Interviewer: What chemical problem does this site pose?

Designer: It mixes charged side chains, which are costly to strip of water, with nonpolar patches and exposed backbone, all spread over loops, strands and helices. The target is MsmD, the putative ferredoxin reductase subunit of methanesulfonate monooxygenase from Methylosulfonomonas methylovora. Every structure and outcome we discuss is a computed prediction, with no binding measurement behind it.

Interviewer: The target sequence is: MTSLARADDLAAAPLARENCAVSVETKSGVFGFDCAPGETLLYAGLRHGLTLPHECATGTCGTCRARVMTGEVDVAWEEAPGAARFKRDKGDVLLCQTRAVGDCVLRVPAEVAAKPARHQIPAYRTGLMENIRRLTGDVISFEVALSAPMDFDAGQFVVVEAPGLEGARAYSMVNFTRSADRIELVVKRKPSGGFGDWLFGATAEGAKVKVFGPLGRATFHADEHKNLLMIAGGSGIAGMMSILASAAEADHFRTRKGYLFFGVRTLADGFYLQEFAQRVVEAQGNLEVTLALSHEDPAGADHPDHPGVKLASGMVHEVAGRAMAGRYDDLIAYVAGPPPMVDGALRTLITQGGLSPSAIRYDKFG

The starting binder, a nanobody, is: QVQLQESGGGLVQAGGSLRLSCTTSGFEFSDYAFSWFRQAPGEEREFVGAISDSGGSTQYRDSVKGRFTISRDNAKNTFYLQMNSLKTEDTAVYYCAASHYDYQWLPMQYIYWGQGTQVTVSS

In silico complex, binder last:
């Protein structure tokens, strides 16, 4: 399911016809913003420069939890995975799945800042779908030529809404450049996934899409001068590509170490392997890349077609935990993927690896 | 307003025991997971242990597992860290922390922190 409700499931109160005034009570004080008709509370707050909590922005992770204190709202996806543990009788909602019906007051139990320095403020854009390419049997990449340039930090994502498909879907940028005129995204096809099916069909090239972003707080900044640990599953690898591009631009691995663990089921499911091999060469021994195979035992320790890419058997978070023992000095970890993988990686890094939670940046995608 | 107050720190010889308490106010205690963190001089704040909002799950840093025990008392709005078999490397300022989400690895922006209490373990 996406961040927008199916039309036939909307038997509740009508959406607002005019902007609604929203007040948000946070650990950092009270903030206000206007929410447009049909706009989710999360996106409205984010485009006003508030650092509201989010990881997926599409209903899966639960991080955008808030409580409705006063006023009426419309919850678009009541069975969203991120709402599984909600106390609904107390007014718990996901901001990314909720729209204002009238003026309302929300409580977000988190630190929130307004337009902090170096914060990339999200905006709505349109874009054109271009350069659609199949990377594997179920993975496709594409570019979006944006209606206006976008600044973003490596590790950030956008949400994309295609014509004729309900709901927006979150995709991390694969590329990195300042004032980007286009972004590169990657999608792993899911059973009954409408956007993936649309991309695999013949009609997506040249289509006009709606884009909102940049989103996400798991960002890389070379001027922090840290060793990097990157753990990714599925399409979560996209943000790691962006981080590697930003790191290369800054010549980061001349003086710092990098470790990338990419979890896939089998060897055939790996993608971007030529790019990883090139990054390993460029880093001159300071970047290690491992493809972790959850459903296959590799014949050897090196990828047969991509020298410099190592192979290991196991779940990616377990492979990373074994490989990183004693190697956490002066390090920031970036973790992206399905919630179970991210949770496993966090547990491993914190309880076994002793890494400070403040040194771990992550996004949970569904 | 939300407050967390640590107590029970002090000086103790290696091999000894201490019990830290964290008393809370200004939120619904049963909605919150709780953690203990510690920070030695010049170091980053590091995880010690956590207990879920239900009290049914605990997690510990490997170096303290078997020596430290976290518990909570919902009737008193208090949670505890029992520290046994203390070592000099356990010397640190100990912070209690609360979060509305599960104890598992929440973003730092959601965590309410106490003021800290010093634990010093002498040889």

Numbering runs sequentially along each chain, with no antibody scheme. Take tyrosine in place of the binder's His100, a CDR3 residue resting against the target's Pro109. Is that a gain or a loss for binding?

Designer: A predicted gain, so this becomes the working design. Tyr100 lies against the target's Arg65 and hydrogen-bonds to its Asp92. The larger ring may reach these partners better, but the whole binder shifts and other contacts change, so the benefit need not be local.

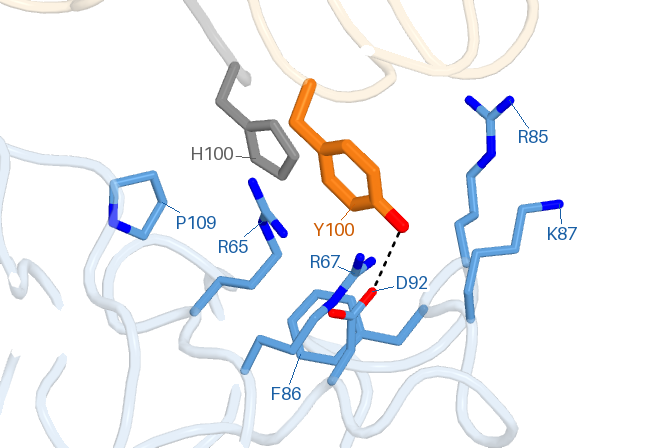
Tyrosine (orange) in place of the binder's His100 (gray), with target residues including Arg65, Asp92 and Pro109 in blue. Here and below, any dashes link polar atoms that lie close in one sampled model; the discussion ignores those that don't recur across predictions.

Interviewer: In CDR2, Asp53 forms a salt bridge with the target's Arg85. What consequence does tyrosine in its place have?

Designer: Predicted binding becomes stronger, and the mutation is kept. Tyr53 packs against Arg85, while the backbones of binder residues 31 and 100 gain hydrogen bonds to that same arginine. An aromatic ring can cover an arginine's flat end and aliphatic stem, which may be worth more here than pairing its charge.

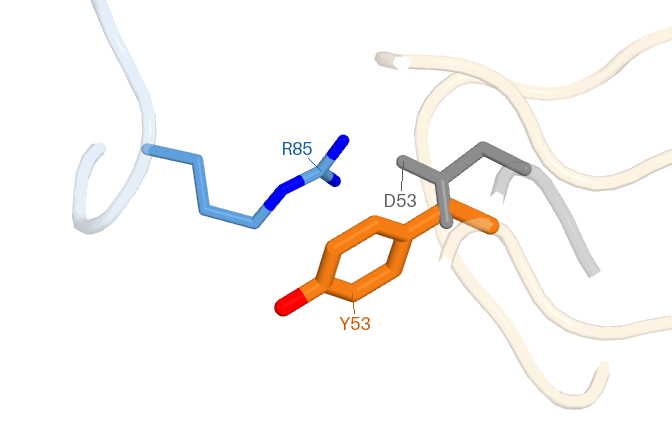
Tyrosine in place of the binder's Asp53, beside the target's Arg85.

Interviewer: Gln109 in CDR3 now touches and hydrogen-bonds to the target's Tyr362. With phenylalanine in its place, which way does binding move?

Designer: Sharply downward in the prediction, so Gln109 stays. The binder has no reliable placement, leaving no new contacts to read. Phenylalanine cannot make the amide's hydrogen bond and may be too bulky, but that is inference.

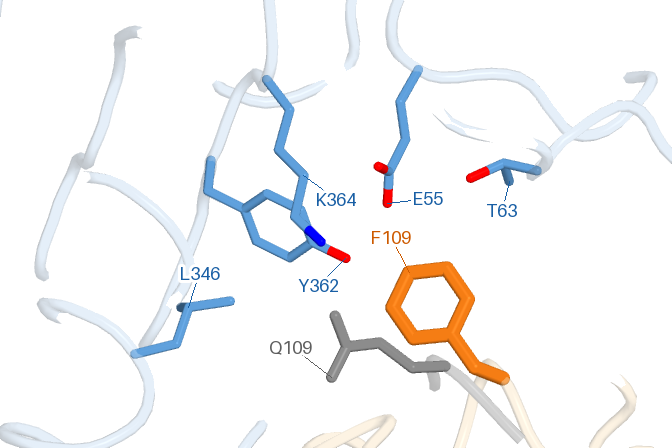
Phenylalanine in place of the binder's Gln109, with target residues including Glu55, Thr63 and Tyr362.

Interviewer: Asp31 in CDR1 pairs with the target's Lys87, and its backbone hydrogen-bonds to the target's Arg85. Would tryptophan in place of Asp31 be preferred over the working design?

Designer: No, the working design is predicted to bind far better. The modelled complex is too uncertain to interpret. Plausibly, a large neutral ring suits this basic loop poorly where a small acid pairs with it.

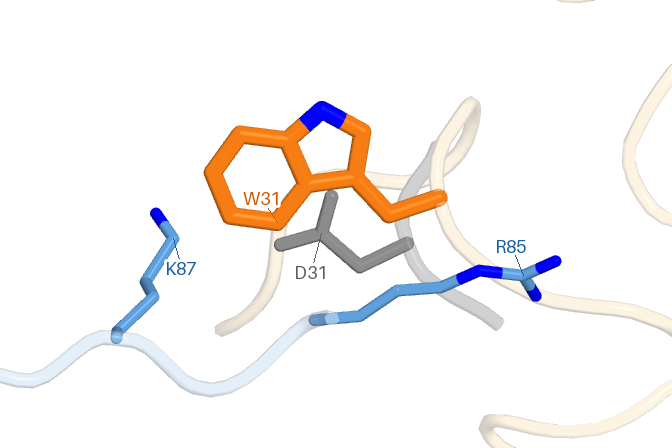
Tryptophan in place of the binder's Asp31, with the target's Arg85 and Lys87.

Interviewer: Pro107 in CDR3 sits against the target's Pro357. Is phenylalanine in place of Pro107 a gain or a loss?

Designer: A predicted loss, so proline remains. Phe107 meets the target's Tyr362 instead, the binder shifts, and its framework Glu44 loses its hold on the target's Pro357 and Ser358. New contacts elsewhere apparently fail to compensate. Proline restricts the backbone and may keep CDR3 in a shape that fits.

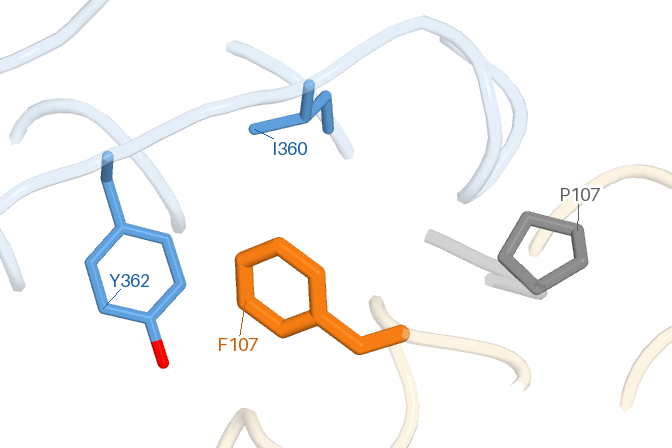
Phenylalanine in place of the binder's Pro107, with the earlier binder laid onto the new pose near the target's Ile360 and Tyr362.

Interviewer: Return to the binder's Asp31, with its links to the target's Lys87 and Arg85. What does glutamate in its place do?

Designer: Modelled binding strengthens, and Glu31 joins the working design. It keeps both the salt bridge and the backbone hydrogen bond, so its own contacts don't explain the gain. The extra methylene might let the charges meet more comfortably.

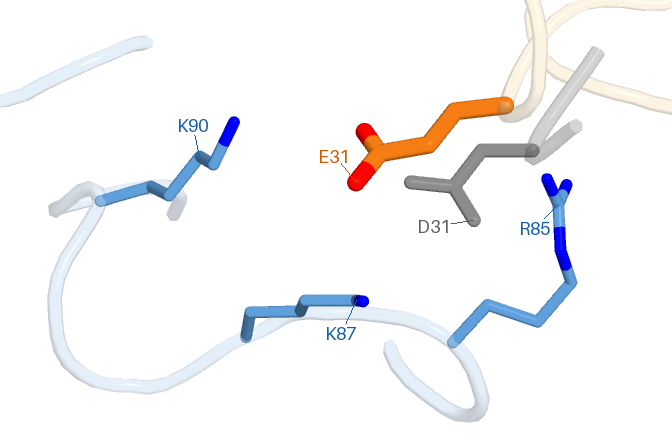
Glutamate in place of the binder's Asp31, near the target's Arg85, Lys87 and Lys90.

Interviewer: Ile111 in CDR3 touches the target's Pro109 and makes a backbone hydrogen bond to the target's Lys27. In which direction does methionine in its place move binding?

Designer: In no clear direction, as computed, so isoleucine stays. Met111 makes the same contacts, which suggests that one nonpolar side chain simply stands in for another.

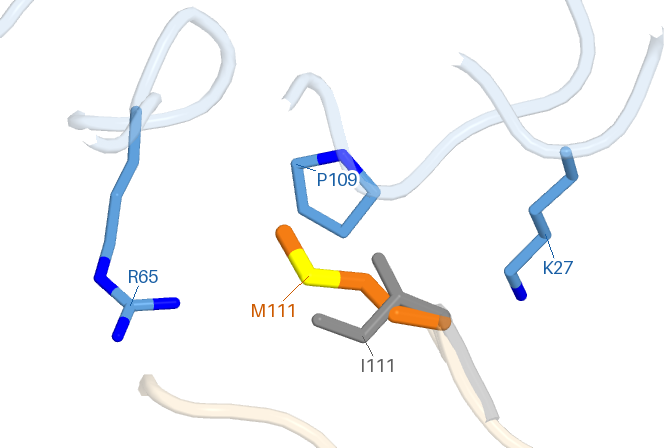
Methionine in place of the binder's Ile111, with the target's Lys27, Arg65 and Pro109.

Interviewer: Starting from those same contacts, would tryptophan in place of Ile111 be preferred?

Designer: No, neither is predicted to bind better, and the working design stands. Trp111 keeps the backbone bond and spreads over the target's Pro53, Thr63, Pro109 and Ala110. Covering more surface here seems to bring no net benefit.

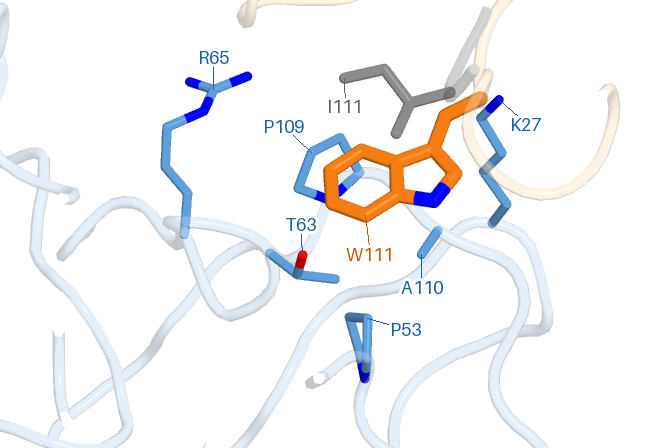
Tryptophan in place of the binder's Ile111, with target residues including Pro53, Thr63, Pro109 and Ala110.

Interviewer: Trp105 in CDR3 lies along a target helix, against Leu346, Arg347, Ile350 and Thr351. Is tyrosine in its place a gain or a loss?

Designer: Probably a loss, though the prediction leaves some doubt, and tryptophan is retained. Tyr105 no longer reaches Thr351 but keeps the other contacts. The smaller ring may cover the helix less completely.

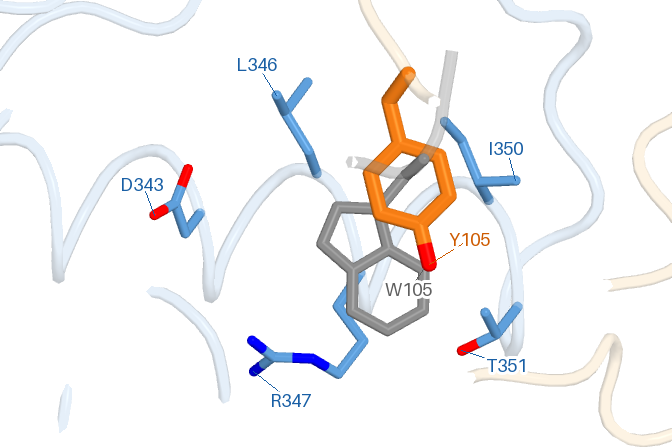
Tyrosine in place of the binder's Trp105, beside the target's Asp343, Leu346, Arg347, Ile350 and Thr351.

Interviewer: The binder's Ile111 still contacts the target's Pro109 and Lys27. What follows from glutamate in its place?

Designer: Binding is predicted to become stronger, and Glu111 is carried forward. It keeps the backbone bond to Lys27 and trades the Pro109 contact for a salt bridge with the target's Arg65. That is the visible change, although this comparison alone cannot establish it as the cause.

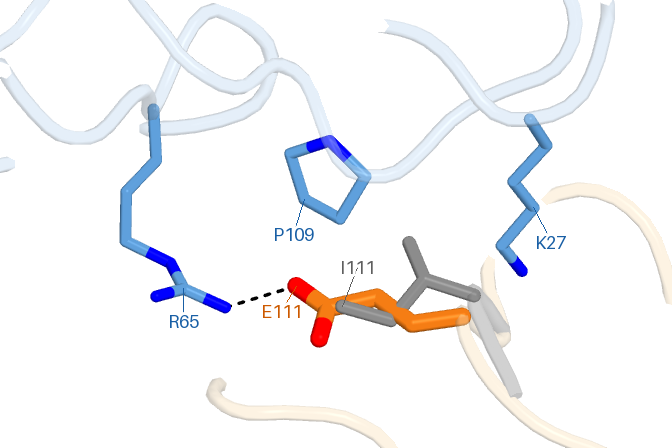
Glutamate in place of the binder's Ile111, with the target's Lys27, Arg65 and Pro109.

Interviewer: Then take serine in place of Glu111, the residue now paired with Arg65. Which way does binding go?

Designer: It stays about level in the prediction, and Glu111 remains. Ser111 has only the backbone bond to Lys27. The salt bridge therefore looks dispensable, and the contacts leave glutamate's advantage over isoleucine unexplained.

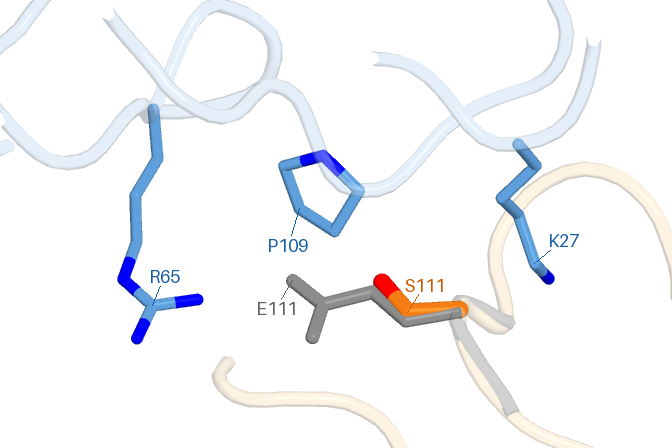
Serine in place of the binder's Glu111, with the target's Lys27, Arg65 and Pro109.

Interviewer: Another design combines glutamate in place of Gln59 in CDR2 with tryptophan in place of Tyr101 in CDR3. Gln59 only grazes the target's Arg347. Tyr101 rests against the target's Gly62 and Arg65 and hydrogen-bonds to the target backbone at Gly62 and Gly82. Would this design be preferred?

Designer: No, the working design is expected to bind better, and neither mutation is kept. Glu59 forms a salt bridge with Arg347. Trp101 holds on to Gly62 and touches the target's Phe86, but loses Gly82 and Arg65. The binder's Glu31 also comes near the target's Asp92, a like charge. Losing tyrosine's fit is a plausible cause, but the mutations are not separated here.

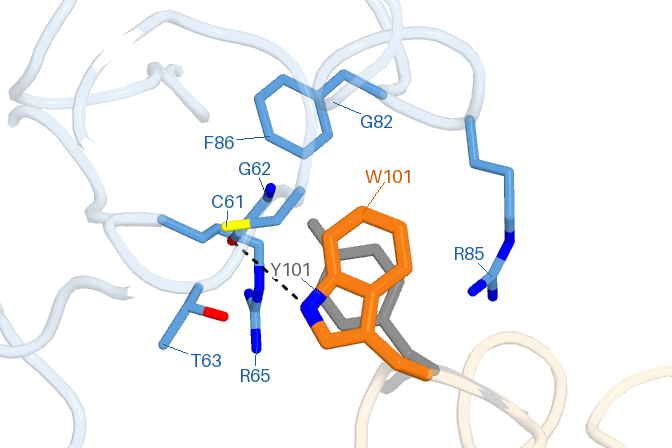
Tryptophan in place of the binder's Tyr101, with target residues including Gly62, Arg65, Gly82 and Phe86.

Interviewer: Suppose glutamate in place of Gln59 comes instead with aspartate in place of Glu31. Gln59 skims the target's Arg347, and Glu31 engages the target's Arg85 and Lys87. Gain or loss?

Designer: Neither, as modelled, so the working design is unchanged. Asp31 keeps those contacts, and Glu59 lies against Arg347 and pairs with its charge. Since aspartate at 31 fares worse than glutamate when compared alone, a benefit at 59 may be offsetting a cost at 31.

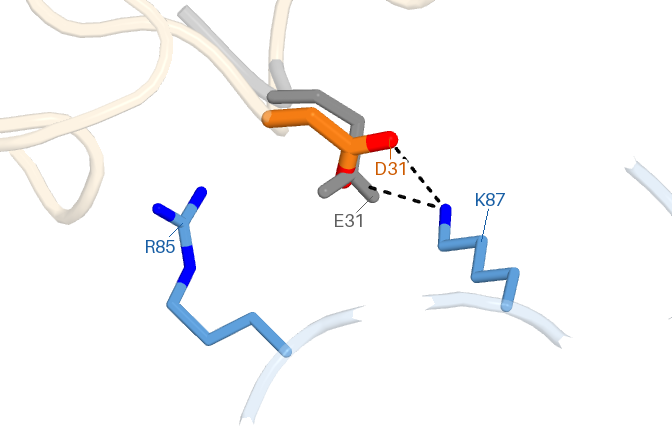
Aspartate in place of the binder's Glu31, beside the target's Arg85 and Lys87.

Interviewer: What is the consequence of aspartate in place of Gln59 together with arginine in place of Met108 in CDR3? The old residues make only glancing contact, with the target's Arg347 and Arg217 respectively.

Designer: Predicted binding becomes stronger, and both mutations enter the working design. Asp59 packs against Arg347 and forms a salt bridge with it, while Arg108 hydrogen-bonds to the target backbone at Pro357 and Ile360. Each replaces a marginal contact with a polar one, so either could contribute.

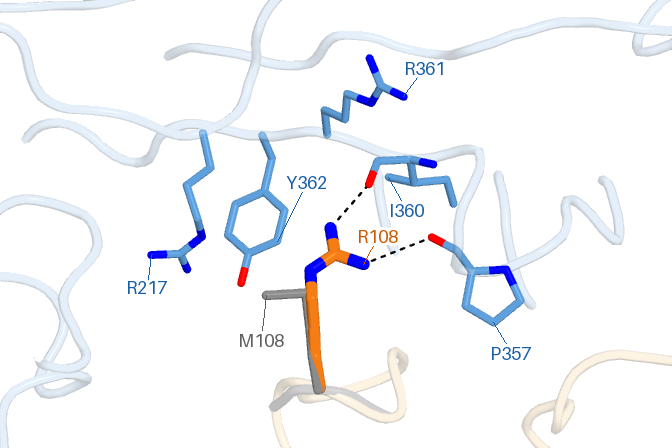
Arginine in place of the binder's Met108, with target residues including Arg217, Pro357 and Ile360.

Interviewer: With alanine in place of Arg108, the side chain making those bonds to the target backbone, in which direction does binding change?

Designer: There is no appreciable predicted change, and Arg108 stays. Ala108 makes no lasting contact with the target, so arginine's hydrogen bonds appear to add little. That points toward Asp59 as the source of the preceding gain, although removing methionine could also matter.

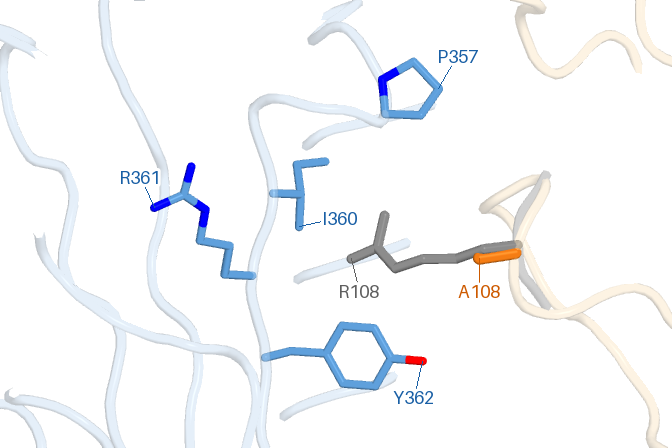
Alanine in place of the binder's Arg108, near the target's Pro357, Ile360, Arg361 and Tyr362.

Interviewer: The binder's Glu111 still bonds to the target's Lys27 and Arg65. Would tyrosine in its place be preferred?

Designer: No, the two are predicted to bind about equally, so glutamate stays. Tyr111 gives up the salt bridge and touches the target's Pro109 and Ala110. The backbone bond to Lys27 persists with every residue tried here, which may explain the position's tolerance.

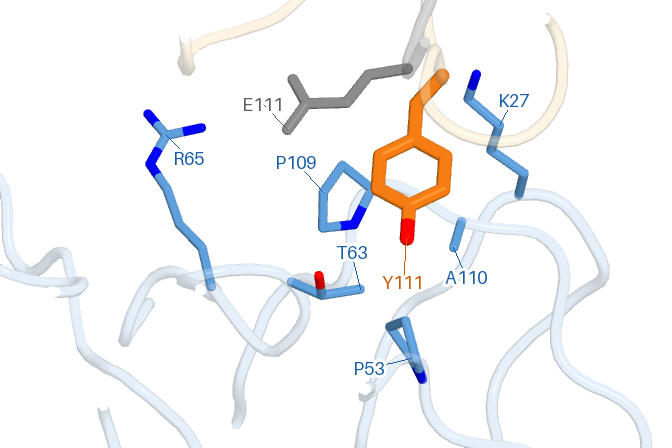
Tyrosine in place of the binder's Glu111, with target residues including Lys27, Arg65, Pro109 and Ala110.

Interviewer: Which design ranks best overall?

Designer: The working design, with Glu31, Tyr53, Asp59, Tyr100, Arg108 and Glu111. It is predicted to bind far better than the start, and its interface is modelled with confidence. Its sequence is: QVQLQESGGGLVQAGGSLRLSCTTSGFEFSEYAFSWFRQAPGEEREFVGAISYSGGSTDYRDSVKGRFTISRDNAKNTFYLQMNSLKTEDTAVYYCAASYYDYQWLPRQYEYWGQGTQVTVSS

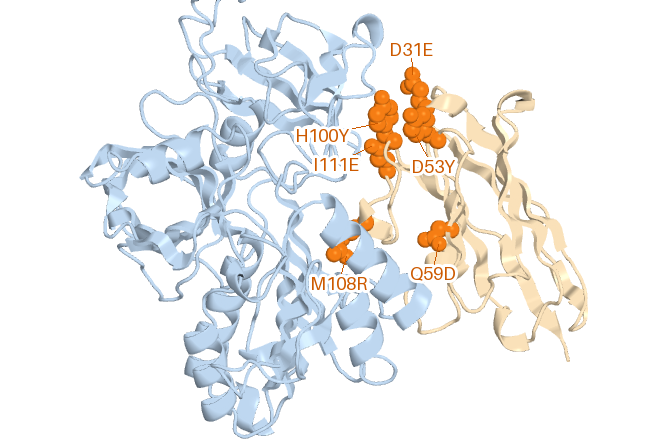
The whole final complex, with the target in pale blue, the binder in pale orange and the side chains that differ from the start as orange spheres.

Interviewer: So what does this target want from a binder?

Designer: The predictions favor both aromatic rings and acids against its basic residues. Binder tyrosines at 53 and 100 cover the target's Arg85, with Tyr100 also against its Arg65 and Phe86. Position 31 favors an acid facing the target's Lys87, preferably glutamate, and an acid at 59 probably helps opposite the target's Arg347.

They also favor keeping the binder's Gln109 against the target's Tyr362, its Pro107 against the target's Pro357, and probably its Trp105 on the helix and Tyr101 by the glycines. The binder's Phe47 and Leu106 add nonpolar contact around the target's Ile350, though no mutation tests them.

Bulky aromatics at binder positions 31, 107 and 109 are the things to avoid. Positions 108 and 111 accept quite different side chains, and extra contacts there do not reliably improve predicted binding.